The surface that this binder covers is built mostly from helices, with a stretch of phenylalanines, methionines and other nonpolar side chains, several glutamates, and a loop bearing a histidine and a serine. It belongs to a DUF4476 domain-containing protein from Moraxella, and the sequence here may be just one domain of it.

The target sequence was: MNVLKNCIIGLIAILPTMTYANSHLGLYTNDLAKCMVSSLSANDKKIFQNATLQGMFSHPSLNQKNPYSQYEINQTQQQFGRLVTRLFAKDCTKELMIAMYYDNKAVERASETLGVYVMQDLINHPNYERYWLGVEHYMNKQELEHAIQDVLKD

The starting design, a two-helix minibinder of 63 residues, was: SKMDIIIAIVGNFFILAALKELREKAKKMSDPKKKKEFLELIEEMMKDIEEILEELNKELAEA

Predicted structure:
């Protein structure tokens, strides 16, 4: 009871920085994001992390050669697509429909929140953080592959 | 299909979230030349992802 009221008050307190956004409509979108987070297993989270890293390494400016094989990319893309479909068509369908009714950007906003949840602990992991803070080696493929292997072992 | 577009939107937002976190770490780099190069790379990637998301949202609205 008071938790929901405090969440609403917290959103209002942020309004000066988001006055051009739909902060009052974010309640149901937040419920969608919470549903998606709570529906993820640890393995689902790893699928999302792996797919995100693969997408980043496909960018022409970062790397002309993706460290993932095409087989790995195809497998991960299939798992990613099935997982997103499960979340929206099964686990959180009601939350999605309600959020979309009140917020025409519900998918975008919930996906951004979910993406932070999925990627935050990866990027802030001590082993991964050490490689990022040693930033001179970011474009070094061997160091990048080492950081990826540390993530995938967990 | 609408689901295929939604899947692409989700994936690009995941990339954008990761890039935003990497940008915050890059701001803490000590070598000013490498810091500038890395931040420029991140901003270029974010701009490309935002353009992709704009197109995907247009496609979703039309589907």
């Amino acid at each position: 009871m008071n938790v929901l009221k405090n969440c609403i008050i917290g959103l209002i307190a942020i309004l000066p920085t988001m006055t051009y956004a739909n902060s009052h409509l974010g309640l149901y979108t937040n419920d969608l994001a919470k549903c998606m987070v709570s529906s993820l297993s640890a393995n689902d989270k790893k699928i999302f992390q792996n797919a995100t890293l693969q997408g980043m390494f496909s960018h022409p400016s970062l790397n002309q050669k993706n460290p993932y094989s095409q087989y790995e990319i195809n497998q991960t893309q299939q798992q990613f697509g099935r997982l997103v479909t499960r979340l929206f068509a099964k686990d959180c369908t009601k939350e999605l429909m309600i959020a979309m009714y009140y917020d025409n950007k519900a998918v975008e906003r919930a996906s951004e929140t979910l993406g932070v949840y999925v990627m935050q602990d990866l990027i802030n992991h001590p082993n991964y953080e050490r490689y990022w803070l040693g930033v001179e080696h970011y474009m070094n493929k061997q160091e990048l592959e080492h950081a990826i292997q540390d993530v995938l072992k967990d | 299909s609408k689901m295929d577009i939604i899947i692409a939107i989700v994936g690009n937002f995941f990339i954008l979230a990761a890039l935003k976190e990497l940008r915050e770490k890059a701001k803490k780099m000590s070598d000013p030349k490498k810091k500038k190069e890395f931040l420029e790379l991140i901003e270029e990637m974010m701009k490309d992802i935002e353009e992709i998301l704009e197109e995907l949202n247009k496609e979703l609205a039309e589907a």

All structures and outcomes were computed rather than measured, with each effect judged by comparing how predicted interfaces scored. Every variant was made by mutating the current lead, meaning the best binder up to that point, and was compared with it.

The first variant, Val10Phe/Leu22Tyr, was predicted to destabilize the complex severely. On the binder's first helix, Val10 had nestled among the target's Phe80, Val84, Phe88 and Ser111, while Leu22 had leaned on the target's Trp132. The variant could not be placed reliably. Crowding by a larger ring is plausible, but either mutation could have been responsible.

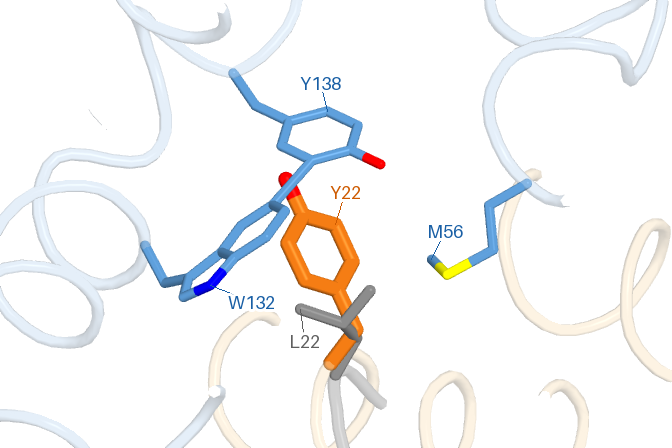
Leu22Tyr is overlaid on the earlier pose near target Met56, Trp132 and Tyr138, with the old side chain gray, the new one orange and the target's residues blue. Dashes in these pictures mark polar contacts in a single prediction; the description keeps to bonds found in a majority of the models.

Phe14Pro, also in the first helix, was expected to hurt badly. The phenylalanine had rested against the target's Phe48, Thr52, Phe80, Leu114 and Gly115, and with proline no trustworthy arrangement emerged. Proline lacks the backbone hydrogen that helical bonding requires, so it probably disturbed the helix itself.

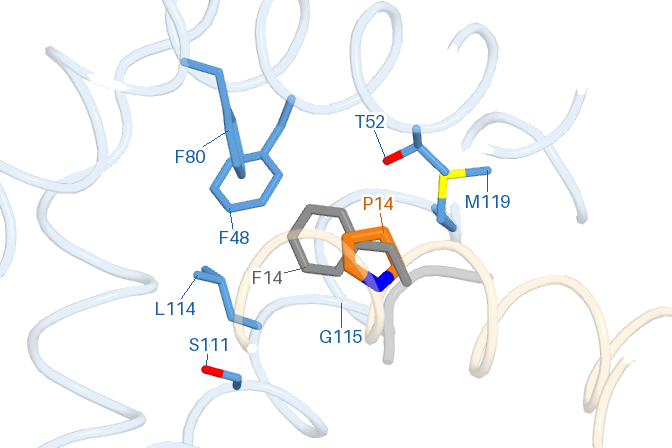
Phe14Pro is shown among target Phe48, Thr52, Phe80 and Leu114.

Ile7Phe/Asn57His was far inferior by the score. Binder Ile7 had lain against target Phe80, Gly81 and Val84, and Asn57, on the binder's second helix, had hydrogen-bonded to target Glu108. The new geometry was too uncertain to interpret, leaving an oversized ring, a lost hydrogen bond or both as possible causes.

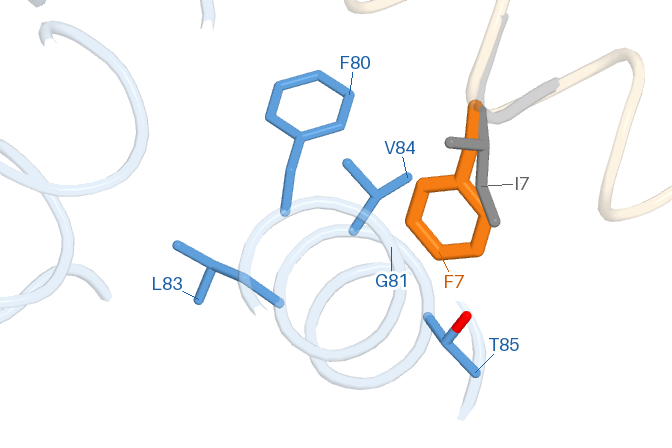
Ile7Phe is superimposed on the earlier pose beside target Phe80, Gly81 and Val84.

Glu21Leu was predicted to strengthen binding greatly. From the first helix, the glutamate had packed only against the target's Ile123. The binder shifted, and leucine reached target Val116, Met119 and Gln120 as well, while binder Lys20 settled against target Glu112. This largely nonpolar patch presumably suited a hydrocarbon better than a charge, which is costly to withdraw from water. The variant became the current lead.

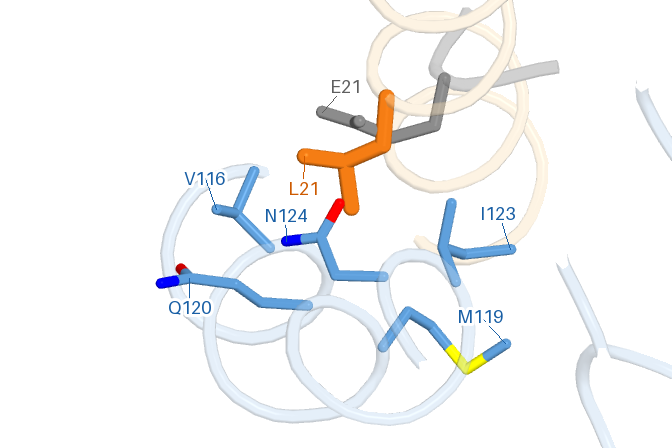
Glu21Leu appears with target Val116, Met119, Gln120 and Ile123.

With Lys25Asn, binding was predicted to diminish sharply. This first-helix lysine had lain along the target's Glu129 and formed a salt bridge with it. The variant had no dependable placement, but a short, neutral asparagine would be unlikely to replace either the reach or the charge.

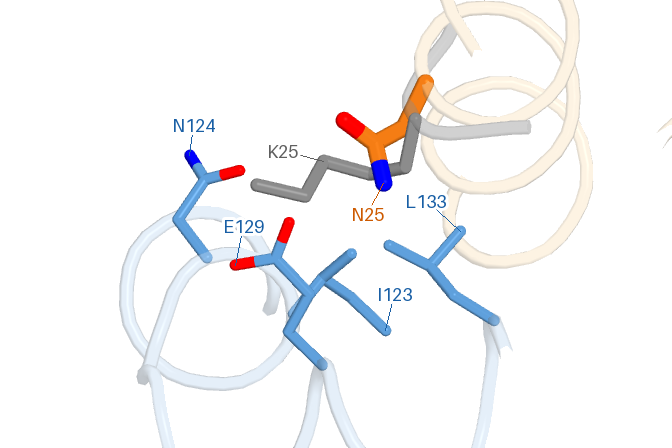
Lys25Asn is laid onto the earlier pose near target Asn124, Glu129 and Leu133.

Ile6Met/Phe14Leu was predicted to stabilize the complex. Binder Ile6 had contacted only target Phe88, whereas the longer, flexible methionine also reached Leu96, Met100 and Val107. Binder Leu14 kept target Phe48, Thr52, Phe80 and Leu114 but gave up Ser111 and Gly115. As the binder moved, its Met3 and Ile9 gained packing, and its Ala17, Ala18 and Lys20 lost some. Wider nonpolar coverage near the start of the helix may explain the gain, though neither mutation was tested alone. Both joined Leu21 in the current lead.

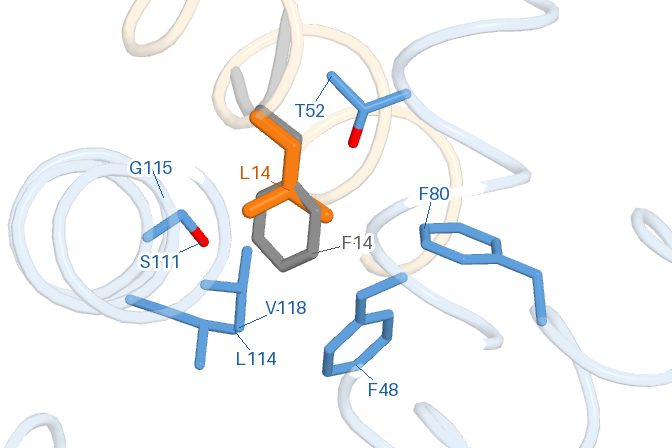
Phe14Leu is drawn with target Phe48, Thr52, Phe80 and Leu114.

Leu41Asn, on the second helix, left predicted binding essentially unchanged. Leucine had rested on Ser61 and Leu62 in the target's loop, and asparagine stayed against Ser61 while hydrogen-bonding to its backbone. That bond and some new packing elsewhere may have offset the lost nonpolar contact. The current lead was kept.

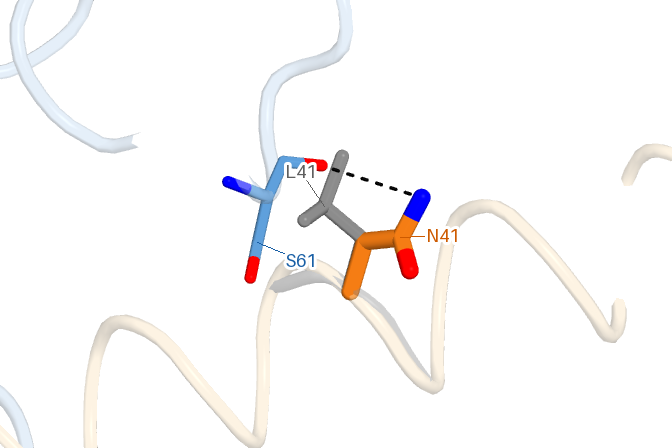
Leu41Asn is shown by target Ser61, with the old binder overlaid on the new pose.

Lys20Leu/Glu44Val was predicted to weaken binding. Binder Lys20 had formed a salt bridge with target Glu112, and binder Glu44 a hydrogen bond with target Ser61. The leucine instead met target Leu4, and the valine only grazed target His59 and Ser61. Losing polar partners was a likely cost, although each mutation's share is unknown.

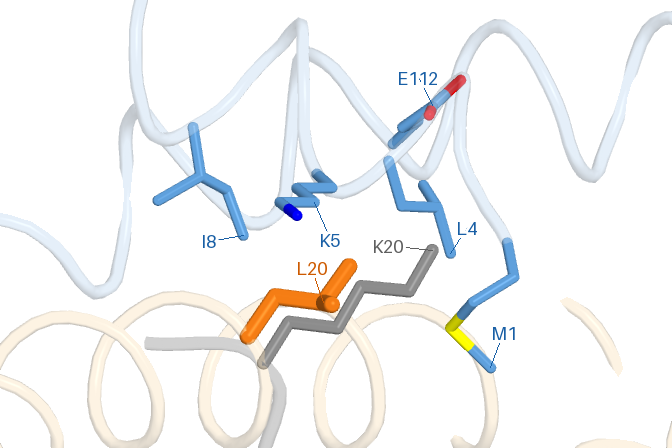
Lys20Leu appears alongside target Leu4, Lys5 and Glu112.

Phe38Asp came out level with the current lead by the score. This second-helix ring had merely brushed the target's Gly134 and Val135, and aspartate was similarly loose beside Trp132 and Gly134. There was apparently little to lose here, and the mutation was not retained.

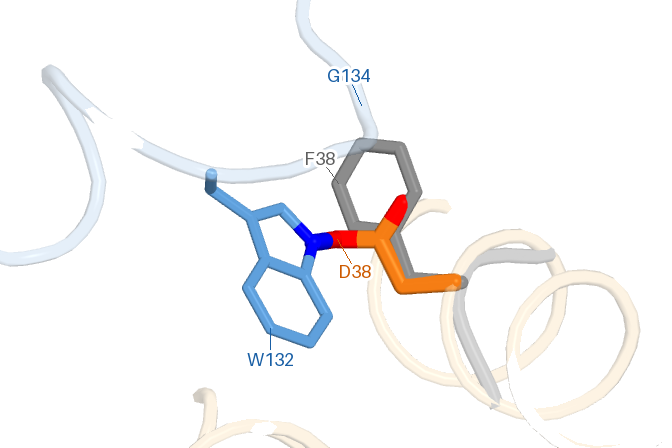
Phe38Asp is drawn near target Trp132 and Gly134, with the old binder superimposed on the new pose.

Leu14Ser/Phe38Leu was expected neither to help nor to hurt. Serine let go of target Phe80 and Leu114 but kept Phe48 and Thr52, adding a hydrogen bond to the threonine. Meanwhile binder Leu38 settled on target Trp132 and Leu133, and binder Val10 extended its packing to target Phe48 and Ser111. Gains may have balanced losses, so serine alone was not shown to be harmless. Neither mutation was carried forward.

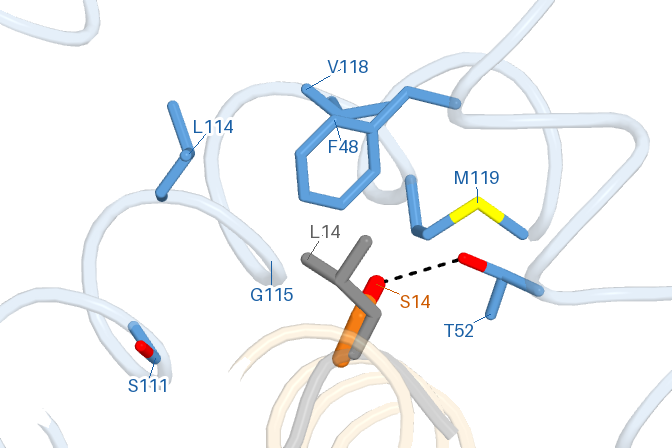
Leu14Ser is shown with target Phe48, Thr52 and Leu114.

Phe38Lys made no appreciable difference to the predicted stability of the complex. Like the phenylalanine before it, lysine only skimmed the target, here from Tyr131 to Gly134. Tolerance of either charge suggested that this position contributed little, and the current lead stood.

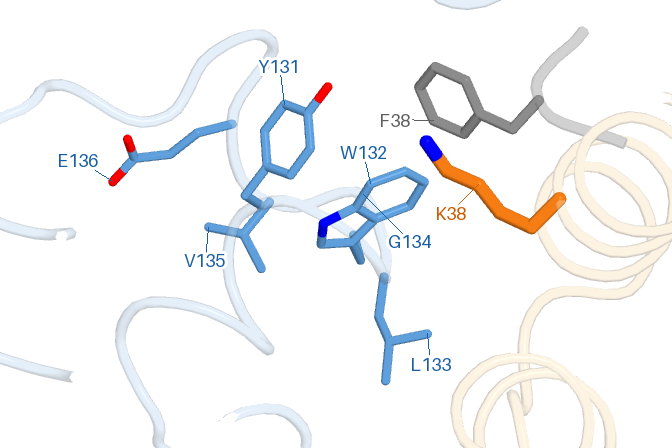
Phe38Lys appears beside the target stretch from Tyr131 to Glu136.

Asp48Glu was predicted to destabilize the complex markedly. The second-helix aspartate had hydrogen-bonded to the target's His59, and glutamate kept that bond while adding packing against the histidine. These contacts do not explain the loss, though the extra carbon may have forced a less favorable placement of the binder.

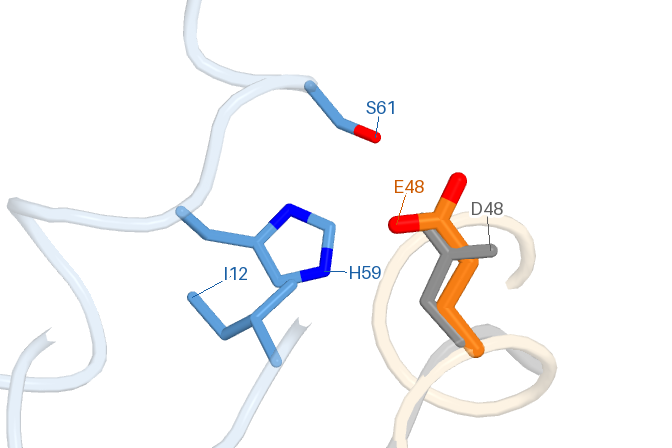
Asp48Glu is drawn with target His59 and Ser61, with the old binder laid onto the new pose.

For Leu21Val, the prediction was much weaker binding. In the current lead, leucine spanned target Met119, Gln120 and Ile123, but valine reached only Ile123. The binder shifted, and its Lys25 lost packing against target Glu129, although its Met29 and Ser30 found new contacts. Being nonpolar was evidently not enough at position 21, where leucine's reach also seemed to matter.

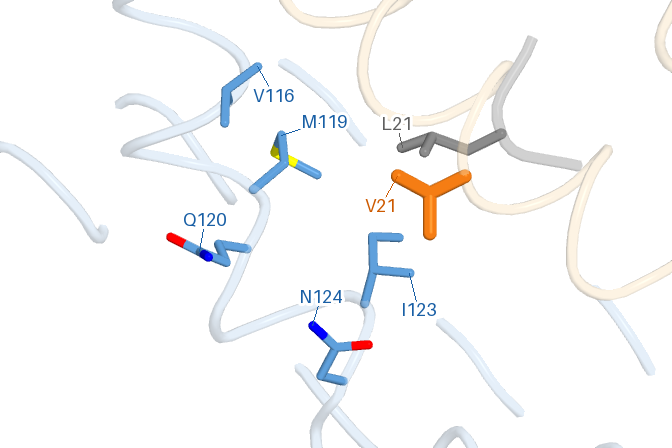
Leu21Val is shown facing target Met119, Gln120 and Ile123.

Ala18Glu was expected to hurt a great deal. The small first-helix alanine had sat against the target's Met119. Glutamate added contacts with target Thr52 and Met56 and a hydrogen bond to Tyr128, while binder Lys25 lost its packing on target Glu129. Fitting a larger, charged group between methionines probably cost more than the new contacts returned.

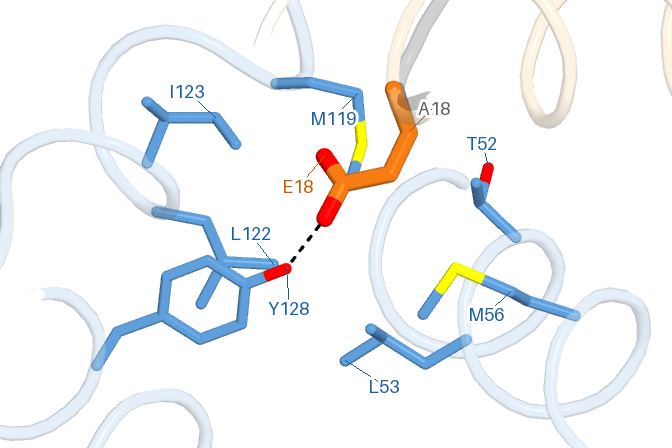
Ala18Glu appears among target Thr52, Met56, Met119 and Tyr128.

Leu19Val/Lys34Asn proved greatly inferior by the score. Binder position 19 exchanged a glancing contact with target Leu133 for one with Met56, and binder position 34 went from grazing target Glu136 to resting on Met139. Binder Leu21 also slipped off target Gln120. Such modest changes hardly account for the result. Valine's poorer fit to helices might have contributed, but the mutations were not separated.

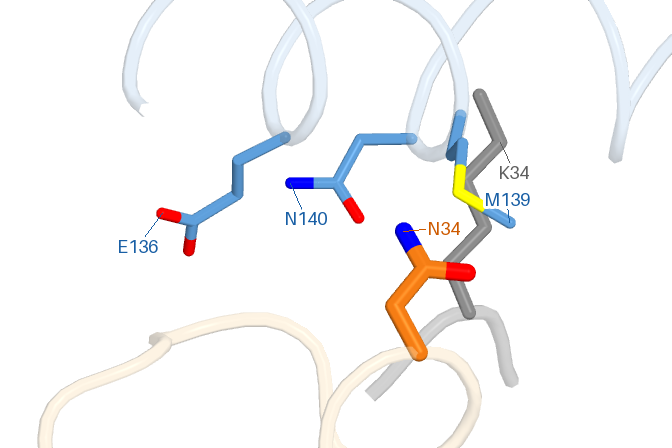
Lys34Asn is drawn near target Glu136, Met139 and Asn140.

Leu41Gln was predicted to leave binding about where it was. Leucine's packing against target Ser61 and Leu62 faded to light contact, while binder Lys25 and Phe38 gained packing on target Asn124 and Trp132, respectively. As with asparagine, a polar residue seemed acceptable here without offering an advantage, so leucine stayed.

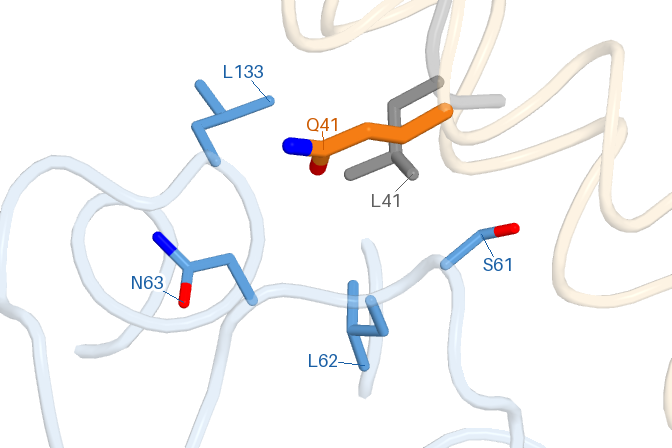
Leu41Gln is shown beside target Ser61, Leu62 and Asn63.

Met45Gln was predicted to diminish binding substantially. From the second helix, methionine had touched the target's Met56, His59, Leu62 and Leu133. Glutamine kept His59 and hydrogen-bonded to the backbone of Met56, but lost both leucines. Its polar amide was presumably a poor substitute in these greasy surroundings.

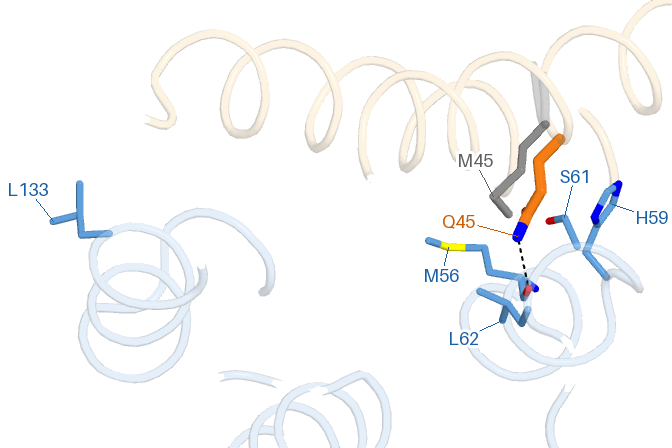
Met45Gln appears with target Met56, His59, Leu62 and Leu133.

Met45Phe was far inferior to the current lead by the score. The ring retained target Met56 and His59 but missed the same two leucines, despite new contacts elsewhere on the shifted binder. Together with the glutamine result, this suggested that the site preferred a side chain both nonpolar and flexible.

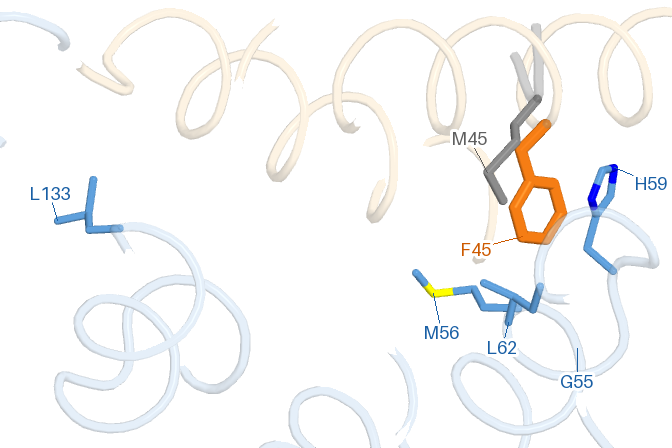
Met45Phe is drawn among target Met56, His59, Leu62 and Leu133.

Phe13Ala was predicted to boost binding. The first-helix ring had lain across target Glu108, Ser111 and Glu112, and alanine kept the first two. The binder resettled, bringing its Val10, Ala17 and Ala18 against target Ser111, Glu112 and Met56, respectively, although its Met45 lost contact with Met56. Removing a bulky ring from an acidic patch may have let the helix seat better. This variant became the current lead.

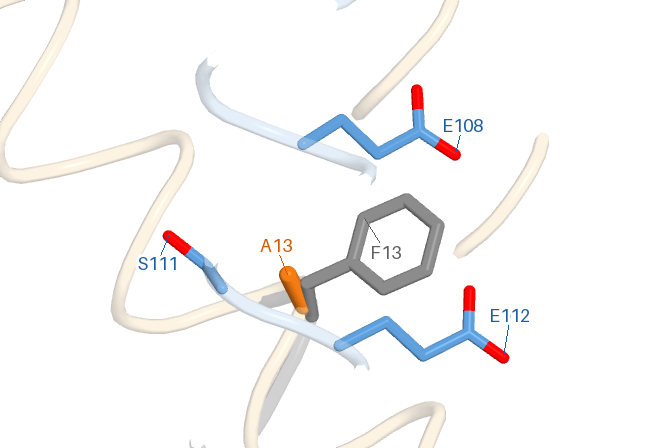
Phe13Ala is shown with target Glu108, Ser111 and Glu112.

The best design overall therefore carried Ile6Met/Phe13Ala/Phe14Leu/Glu21Leu. It was far superior to the start by the score, and its interface was predicted with confidence.

Its sequence was: SKMDIMIAIVGNALILAALKLLREKAKKMSDPKKKKEFLELIEEMMKDIEEILEELNKELAEA

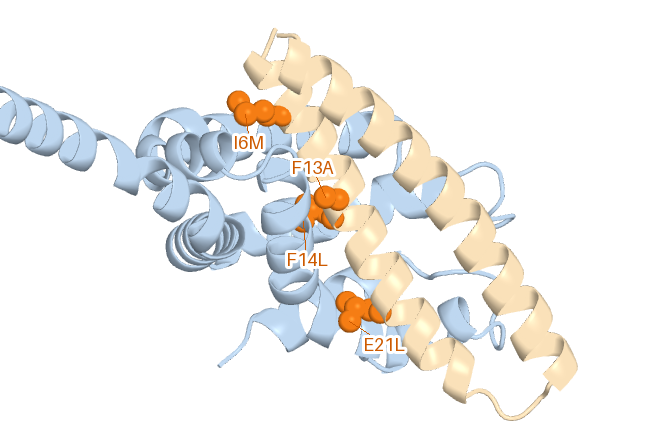
The whole final complex has the target in pale blue and the binder in pale orange, with side chains that differ from the start as orange spheres.

Against this target, the predictions favored a first helix with a well-fitted nonpolar face. Binder Met6, Ile7, Val10 and Leu14 covered the region around target Phe48, Phe80 and Phe88, although the methionine and leucine were supported only as a pair. The clearest single gain came from a nonpolar side chain with enough reach at binder position 21, where leucine met target Met119 and Ile123. Small alanines were preferred at binder positions 13 and 18.

Around that face, the predictions favored binder Lys25 opposite target Glu129, with the flexible Met45 and the short Asp48 of the binder beside target His59. Keeping binder Lys20 and Glu44 as polar partners for target Glu112 and Ser61 had joint support, while binder positions 38 and 41 were permissive. The changes to avoid were proline within the first helix, a large charged residue at 18, shorter side chains at 21 or 25, an amide or ring at 45, and a longer acid at 48. Aromatic bulk was also disfavored at 13, and was suspect at 7, 10 and 22, where it was tried only in paired mutations.